The binder covers a mostly helical face of the ribonuclease VapC from an unclassified Candidatus Bathyarchaeota archaeon, where hydrophobic side chains lie among charged ones. The binder is a nanobody, numbered here sequentially along its chain rather than by an antibody scheme. All structures and binding changes come from computer prediction, with nothing measured in the lab.

Target sequence: MNQQTMILDSNVLIKLIVNEPNSEKARRRIREVIEENFSLYTIDIALAESLNALWKHVKLHRDLQKREAESAAKDLKELYDSLNVITTRELLDEAVETALTWDITVYDSLYVAAAKKLRATLYTADQKLYNVSKKIVSSELLT

Starting nanobody: QVQLQESGGGLVQPGGSLRLSCAASGTTSNSNNMGWYRQAPGKERELVASILVMIDPFYAESVEGRFTISRDNVKNTLYLQMNSLKPEDTAMYYCRDYQRGSWGQGTQVTVSS

This is the structural model for those sequences.
Amino acid sequence: MNQQTMILDSNVLIKLIVNEPNSEKARRRIREVIEENFSLYTIDIALAESLNALWKHVKLHRDLQKREAESAAKDLKELYDSLNVITTRELLDEAVETALTWDITVYDSLYVAAAKKLRATLYTADQKLYNVSKKIVSSELLT
Amino acid sequence: QVQLQESGGGLVQPGGSLRLSCAASGTTSNSNNMGWYRQAPGKERELVASILVMIDPFYAESVEGRFTISRDNVKNTLYLQMNSLKPEDTAMYYCRDYQRGSWGQGTQVTVSS
């Protein structure tokens, strides 16, 4: 039995819980990979990054009301609890090496490190992260 | 570790109904991403329906409109309501916890006159 693994970054998580450009594509892709028997992972910092994205939707973009953001935060907790999570501590050595070698932030390197450790595909909506990660790990860009 | 226990299978006439249950137990909390699969003799196991967090339920074309997947989060139990059963629905039915990669032992559904 082939067990494949996909790492979801915070940009993908936020698209699953609020409607943004390509949210339907993200939902369709997640259903497809589950049908292909993928295991779904994220990293521990993705929760905080996604919460900050909700805050930006309310305070900066002004396209989400406070009540909607509070509801979305509950949905985010449920989504996060449904994923396997690998911690920054578990990824520390690989993330430091990756960040320094590829000249990217530690935050970005944690996603790459998770994909390396699990021999997984990194699924991201961030073009800048994808451009670097595709050189290192199997990567998929939500477009 | 999560343990999955299916129940509710049996023998039913064509056009009848059954409700399958899958109780999740063990050391973990809720199993939120789950699905029902079935396997007929000599066939490969196939996805019947799935329920995923933040995604509309999915149904295989062969069961769309006849089967309904649902979940009781309080009881940590997955259900499959099967209506208008056909002989082609005869199979061993398995539930799966996607997060943990776990399978139940299965419950037999037989649709025969």
């Amino acid at each position: 039995m082939n067990q494949q693994t996909m790492i979801l970054d915070s940009n993908v998580l936020i698209k699953l819980i609020v409607n943004e450009p390509n949210s339907e594509k993200a939902r369709r892709r997640i259903r497809e990979v589950i049908e292909e028997n993928f295991s779904l992972y994220t990293i521990d910092i993705a929760l905080a990054e996604s919460l900050n994205a909700l805050w930006k939707h309310v305070k900066l973009h002004r396209d989400l009301q406070k009540r909607e953001a509070e509801s979305a935060a509950k949905d985010l907790k449920e989504l996060y609890d449904s994923l396997n999570v690998i911690t920054t501590r578990e990824l520390l050595d690989e993330a430091v090496e990756t960040a320094l070698t590829w000249d990217i932030t530690v935050y970005d390197s944690l996603y790459v490190a998770a994909a390396k450790k699990l021999r997984a595909t990194l699924y991201t909506a961030d073009q800048k992260l994808y451009n670097v990660s595709k050189k290192i790990v199997s990567s998929e860009l939500l477009t | 570790q999560v343990q999955l226990q299916e129940s509710g299978g049996g023998l039913v006439q064509p056009g009848g109904s059954l409700r399958l249950s899958c109780a999740a137990s063990g050391t973990t909390s809720n199993s939120n991403n789950m699905g029902w699969y079935r396997q007929a003799p000599g066939k490969e196991r196939e996805l019947v329906a799935s329920i995923l967090v933040m995604i509309d339920p999915f149904y295989a074309e062969s069961v769309e409109g006849r089967f309904t997947i649902s979940r009781d989060n309080v009881k940590n139990t997955l259900y499959l309501q099967m209506n208008s059963l056909k002989p082609e629905d005869t199979a061993m039915y398995y539930c799966r916890d996607y997060q943990r990669g776990s399978w139940g032992q299965g419950t037999q559904v037989t649709v025969s006159s």

At the start, binder residues 52 to 55 in CDR2 lie against the target's helices, while CDR3 reaches target I34, N37 and the stretch from D81 to N84. Each variant is built on the current lead, the best design so far.

How should a variant with L52I in CDR2 and G101Q in CDR3 rank against the start? Above it in predicted binding, so both substitutions carry forward. L52 touched target R31 and I34, whereas I52 keeps only I34. Q101 adds a hydrogen bond to the target's F38 backbone, where glycine had no lasting contact. That bond may explain the gain, though neither substitution is tested alone.

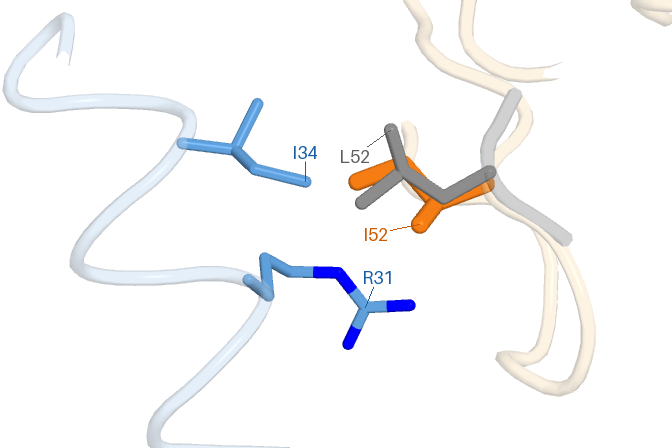
L52I beside target R31 and I34, with the old side chain gray, the new one orange and target residues blue. Dashes in these pictures mark polar contacts in a single prediction; a bond that most other predictions lack is treated as absent in the text.

Would you keep N30V in CDR1 with I55P in CDR2? Drop it: predicted binding suffers greatly, and the variant cannot be placed reliably. Binder N30 had no regular contact, but I55 rested against target R27 and I30. Proline may shrink that contact and distort the loop.

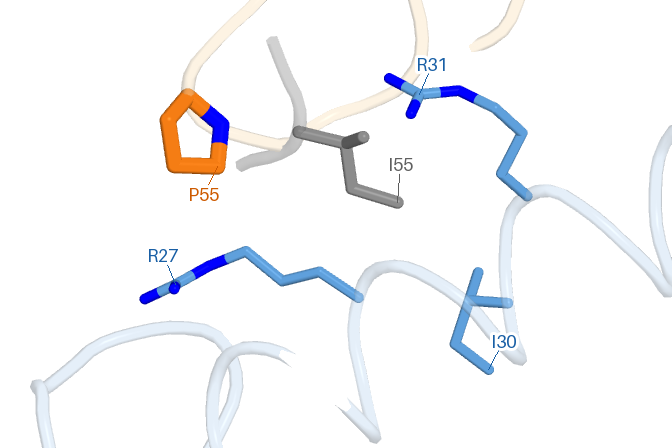
I55P overlaid on the earlier design's pose, with target R27, I30 and R31.

What is the verdict on V53H in CDR2 with Y98F in CDR3? Unfavorable: predicted binding is far weaker, with no dependable pose. V53 sat among target E78, L79 and S82, and Y98 against I34. Phenylalanine keeps the ring, so the larger, polar histidine seems the likelier problem.

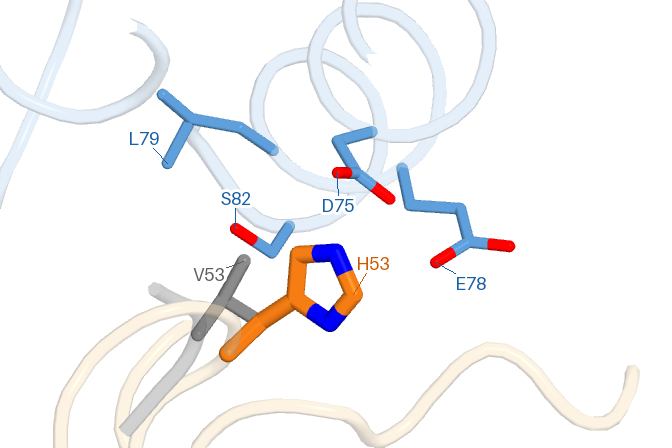
V53H with target D75, E78, L79 and S82.

How does I55L with F58R, both in CDR2, compare with the current lead? It probably matches it, and the lead stays. L55 trades target I30 for R31 while keeping R27. R58 retains phenylalanine's R31 contact and adds a salt bridge to E35. Losses elsewhere may offset this, including binder N33's hydrogen bond to S82 and framework L47's contact with E35.

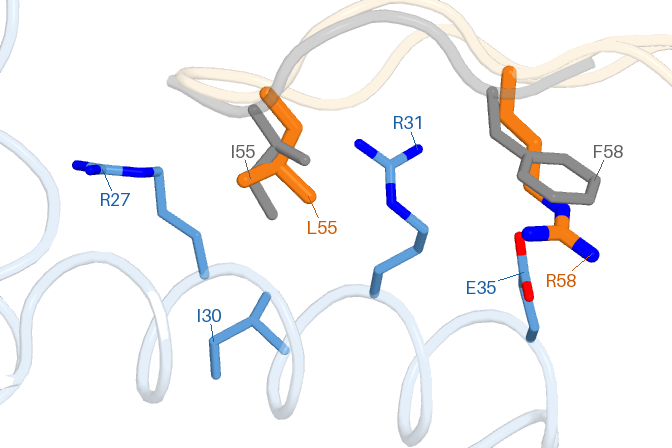
I55L and F58R with target R27, I30, R31 and E35.

What do N30Q and V53F do to affinity? Predicted affinity falls sharply, and no trustworthy pose emerges. Both rings tried at binder position 53 accompany large losses, suggesting little room beside target L79, though N30Q could contribute.

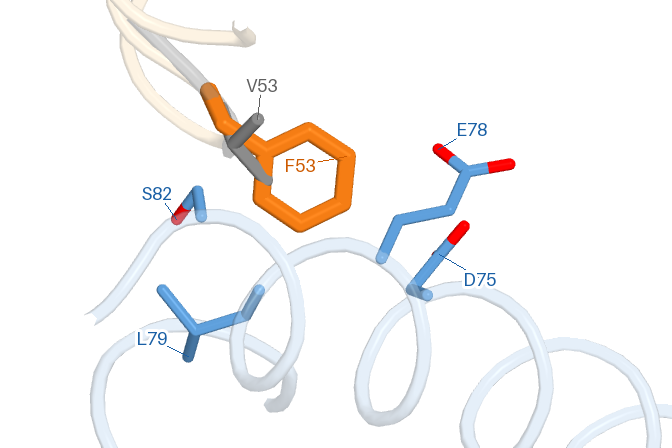
V53F with target D75, E78, L79 and S82.

Is N30V with I55R worth synthesizing for tighter binding? No, it is predicted to bind far worse, and its placement is uncertain. Arginine would put positive charge near target R27 and R31, where isoleucine offered a nonpolar surface. N30V could also be responsible.

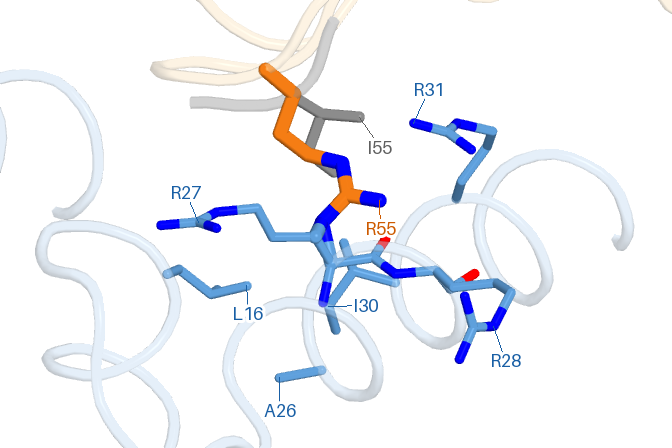
I55R with target residues including R27, I30 and R31.

Where does F58M with Q99E in CDR3 rank? Far below the current lead in predicted binding, without a reliable pose. F58 touched target R31, and Q99 hydrogen-bonded to the backbone of D81 and L83. Glutamate lacks glutamine's side-chain donor and brings negative charge near D81, a plausible cause.

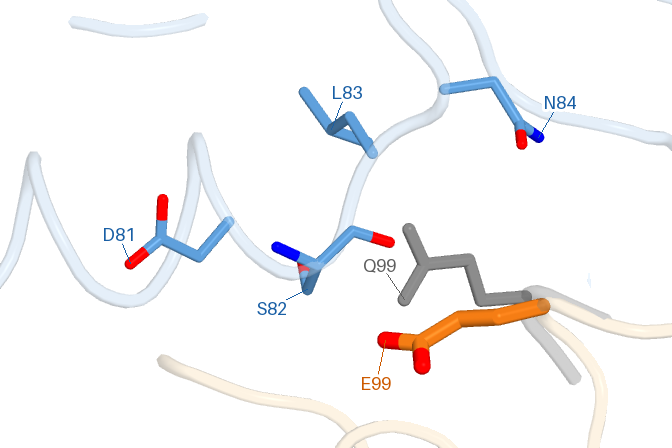
Q99E with target D81, S82, L83 and N84.

Would you keep N32R with N33T in CDR1? Drop it, since predicted binding suffers. N32 hydrogen-bonded to the target's E78 backbone, and N33 to S82. Now R32 merely leans on E78, T33 grazes I34 and S82, and binder M54 loses its backbone bond to R27. The missing bonds probably account for the decline.

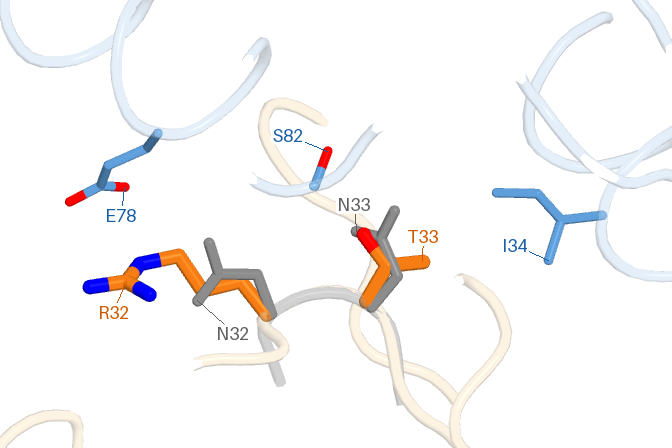
N32R and N33T with target I34, E78 and S82.

What is the verdict on F58S with Y98F? Favorable: predicted binding is stronger, and this becomes the current lead. S58 still touches target R31 and F98 still touches I34, while binder Q101 loses its bond to F38. These contacts do not explain the gain. Y98F's presence here does strengthen the earlier suspicion of V53H.

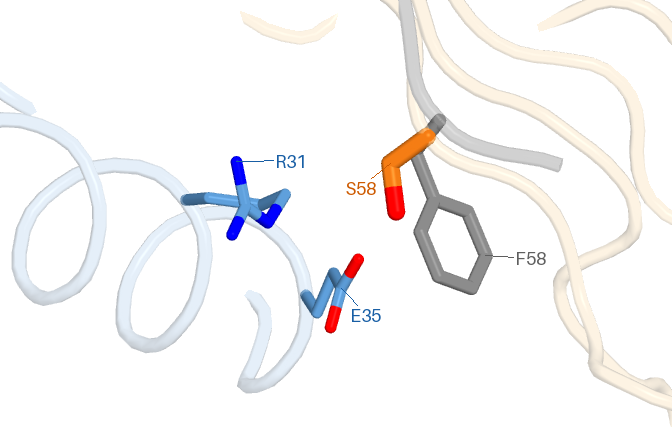
F58S with target R31 and E35.

How does N33L with M54F in CDR2 compare with the current lead? It is predicted to underperform badly. L33 lies against target I34 and S82 but gives up asparagine's hydrogen bonds to S82. F54 adds E78 and L79 to methionine's I17 and D75, while binder V53 loses E78 and S82. The ring may crowd its neighbor.

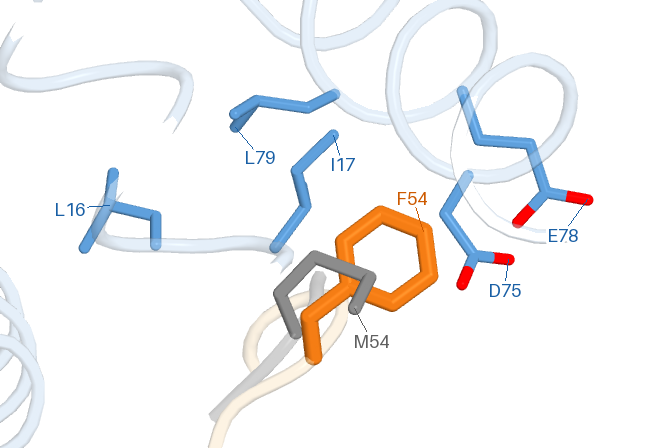
M54F with target I17, D75, E78 and L79.

What do D56E and S58H, both in CDR2, do to affinity? Predicted affinity increases, and both join the current lead. D56 only brushed target R31, and E56 makes no lasting contact. H58 keeps serine's R31 contact and hydrogen-bonds to both R31 and E35, which suits a ring able to donate and accept. Binder S50 also bonds to E35. These gains may outweigh the lost bonds from binder N33 to S82 and Q99 to N84.

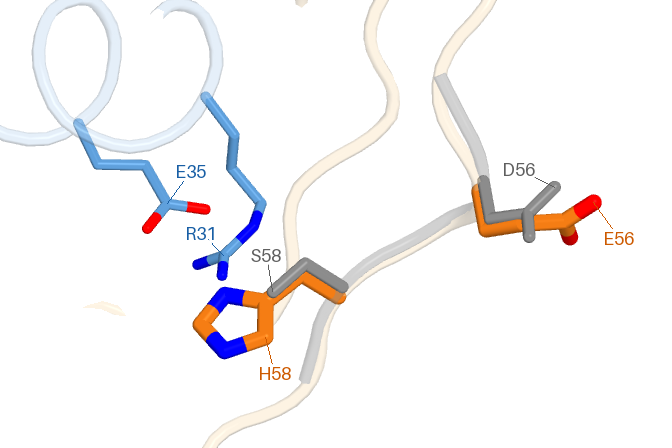
S58H and D56E with target R31 and E35.

Is M54F with H58S worth synthesizing? No, it is expected to bind worse. F54 again spreads onto target E78 and L79, while serine forfeits histidine's bonds to R31 and E35. Either substitution could be the cause.

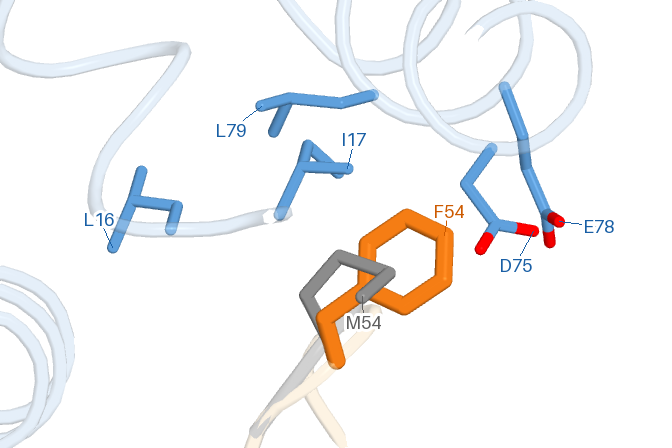
M54F with target L16, I17, D75, E78 and L79.

How should M54F with I55W rank? Far below the current lead in predicted binding. F54 adds target E78 and W55 adds L16, but binder V53 loses E78, H58 its bond to R31, and Q99 its bond to L83. Despite new hydrogen bonds elsewhere, the adjacent rings may unsettle the fit.

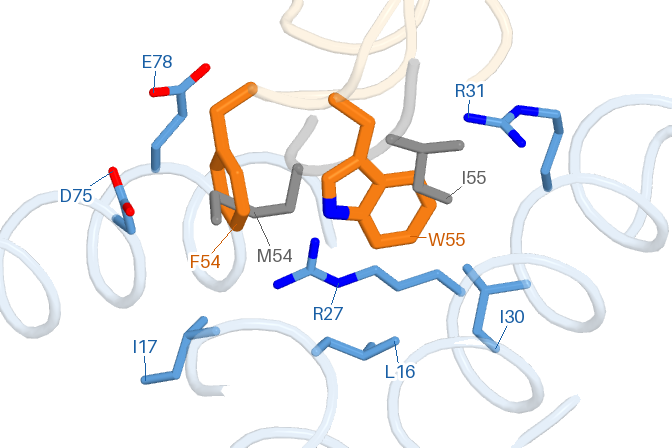
M54F and I55W with target residues including L16, R27, R31 and E78.

Would you keep N33L with M54F on the current lead, which now carries H58? Drop it: predicted binding again suffers greatly. L33 presses on target I34 and S82, which N33 now only skims, and F54 reaches E78 and L79. Binder H58 loses its R31 bond. With no N33 bond left to lose, added bulk seems the better explanation.

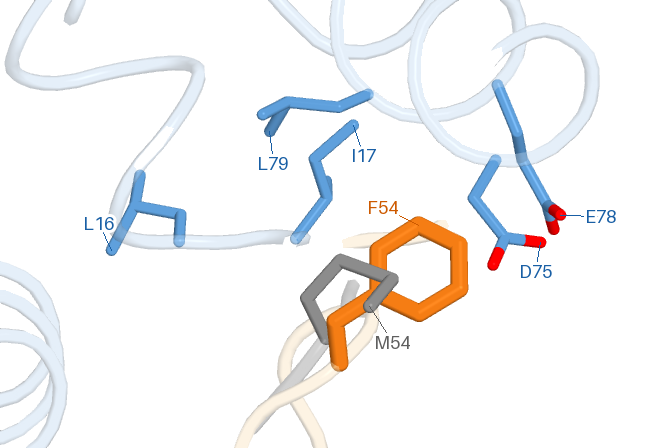
M54F near target I17, D75, E78 and L79.

What is the verdict on N33K with I55F? Unfavorable: predicted binding is far weaker, and no pose is convincing. Lysine puts a long, charged chain near target I34 and S82. Phenylalanine may fit poorly where I55 nestled among R27, I30 and R31.

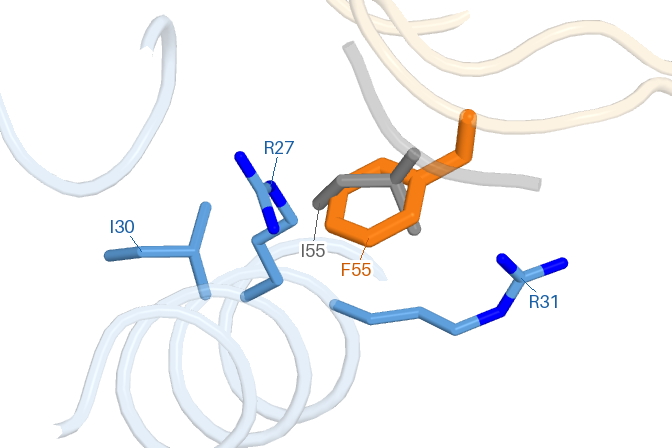
I55F with target R27, I30 and R31.

How does I52L with F98E compare with the current lead? It probably underperforms by a wide margin, with no settled pose. Both old side chains touched target I34. Leucine served at binder position 52 in the start, so suspicion falls on replacing a ring with a charge beside that hydrophobic residue.

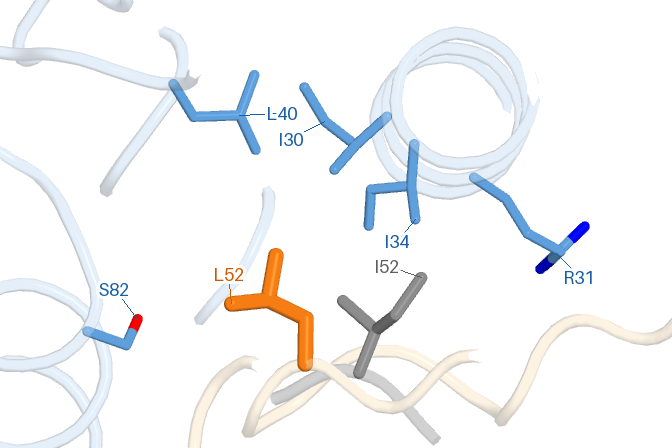
I52L with target residues including I30, R31 and I34.

What do M54F and F98Y do to affinity? Predicted affinity decreases. Y98 keeps the contact with target I34, while F54 adds E78, L79 and a backbone bond to R27. The contacts offer no clear reason, but every variant containing M54F has lost ground.

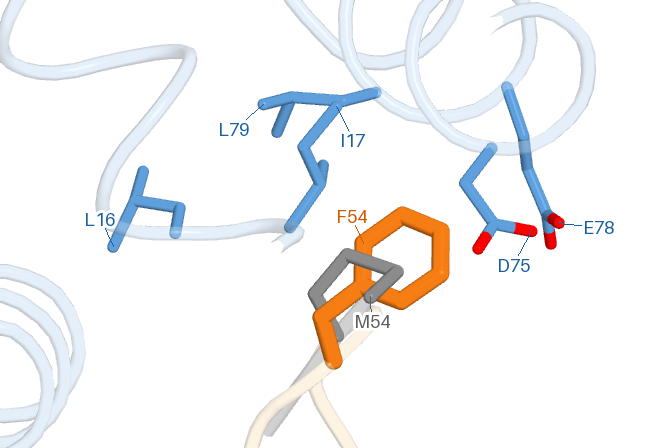
M54F among target L16, I17, D75, E78 and L79.

Is N32Y with I55L worth synthesizing? Probably not; predicted binding looks about the same, so the lead stays. Y32 rests on target E78, D81 and S82, which asparagine only grazed. L55 loses I30, and binder H58 loses its R31 bond, so gains and losses may cancel.

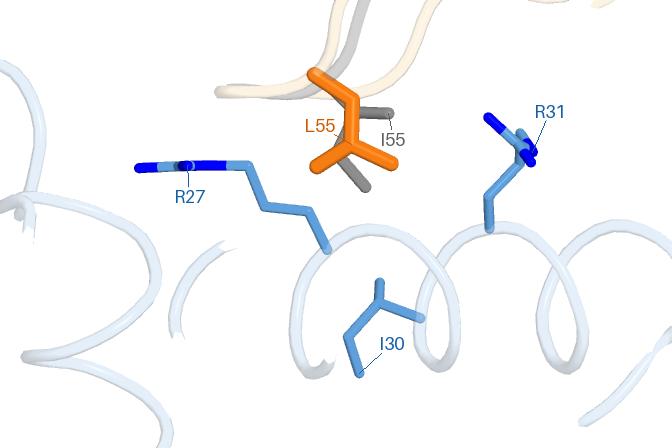
I55L with target R27, I30 and R31.

The best design overall is the variant that introduced D56E and S58H. Relative to the start it carries L52I, D56E, F58H, Y98F and G101Q. Its predicted binding is far better, though confidence in the modelled interface is moderate.

Final nanobody: QVQLQESGGGLVQPGGSLRLSCAASGTTSNSNNMGWYRQAPGKERELVASIIVMIEPHYAESVEGRFTISRDNVKNTLYLQMNSLKPEDTAMYYCRDFQRQSWGQGTQVTVSS

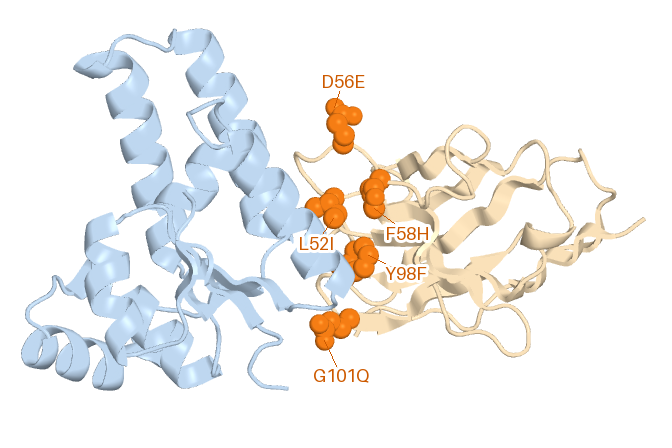
The whole final complex, with the target pale blue, the binder pale orange and side chains that differ from the start as orange spheres.

Because the substitutions came in pairs, the preferences at single positions are inferences. The predictions favor a nonaromatic, hydrophobic run in the binder's CDR2: I52 against target I34, small V53 against L79, flexible M54 against I17 and D75, and isoleucine or perhaps leucine at 55 beside R27. They favor histidine at binder position 58, bonding to target R31 and E35, with S50 also engaging E35. In CDR3 they favor F98 against target I34, Q99 bonding to the D81 and L83 backbone, and R96 and Q101 bonding to N37.

They disfavor rings at binder positions 53 to 55, proline or arginine at 55, acidic side chains at 98 or 99, and replacing N33. On this surface, larger side chains that touch more of the target often accompany weaker predicted binding.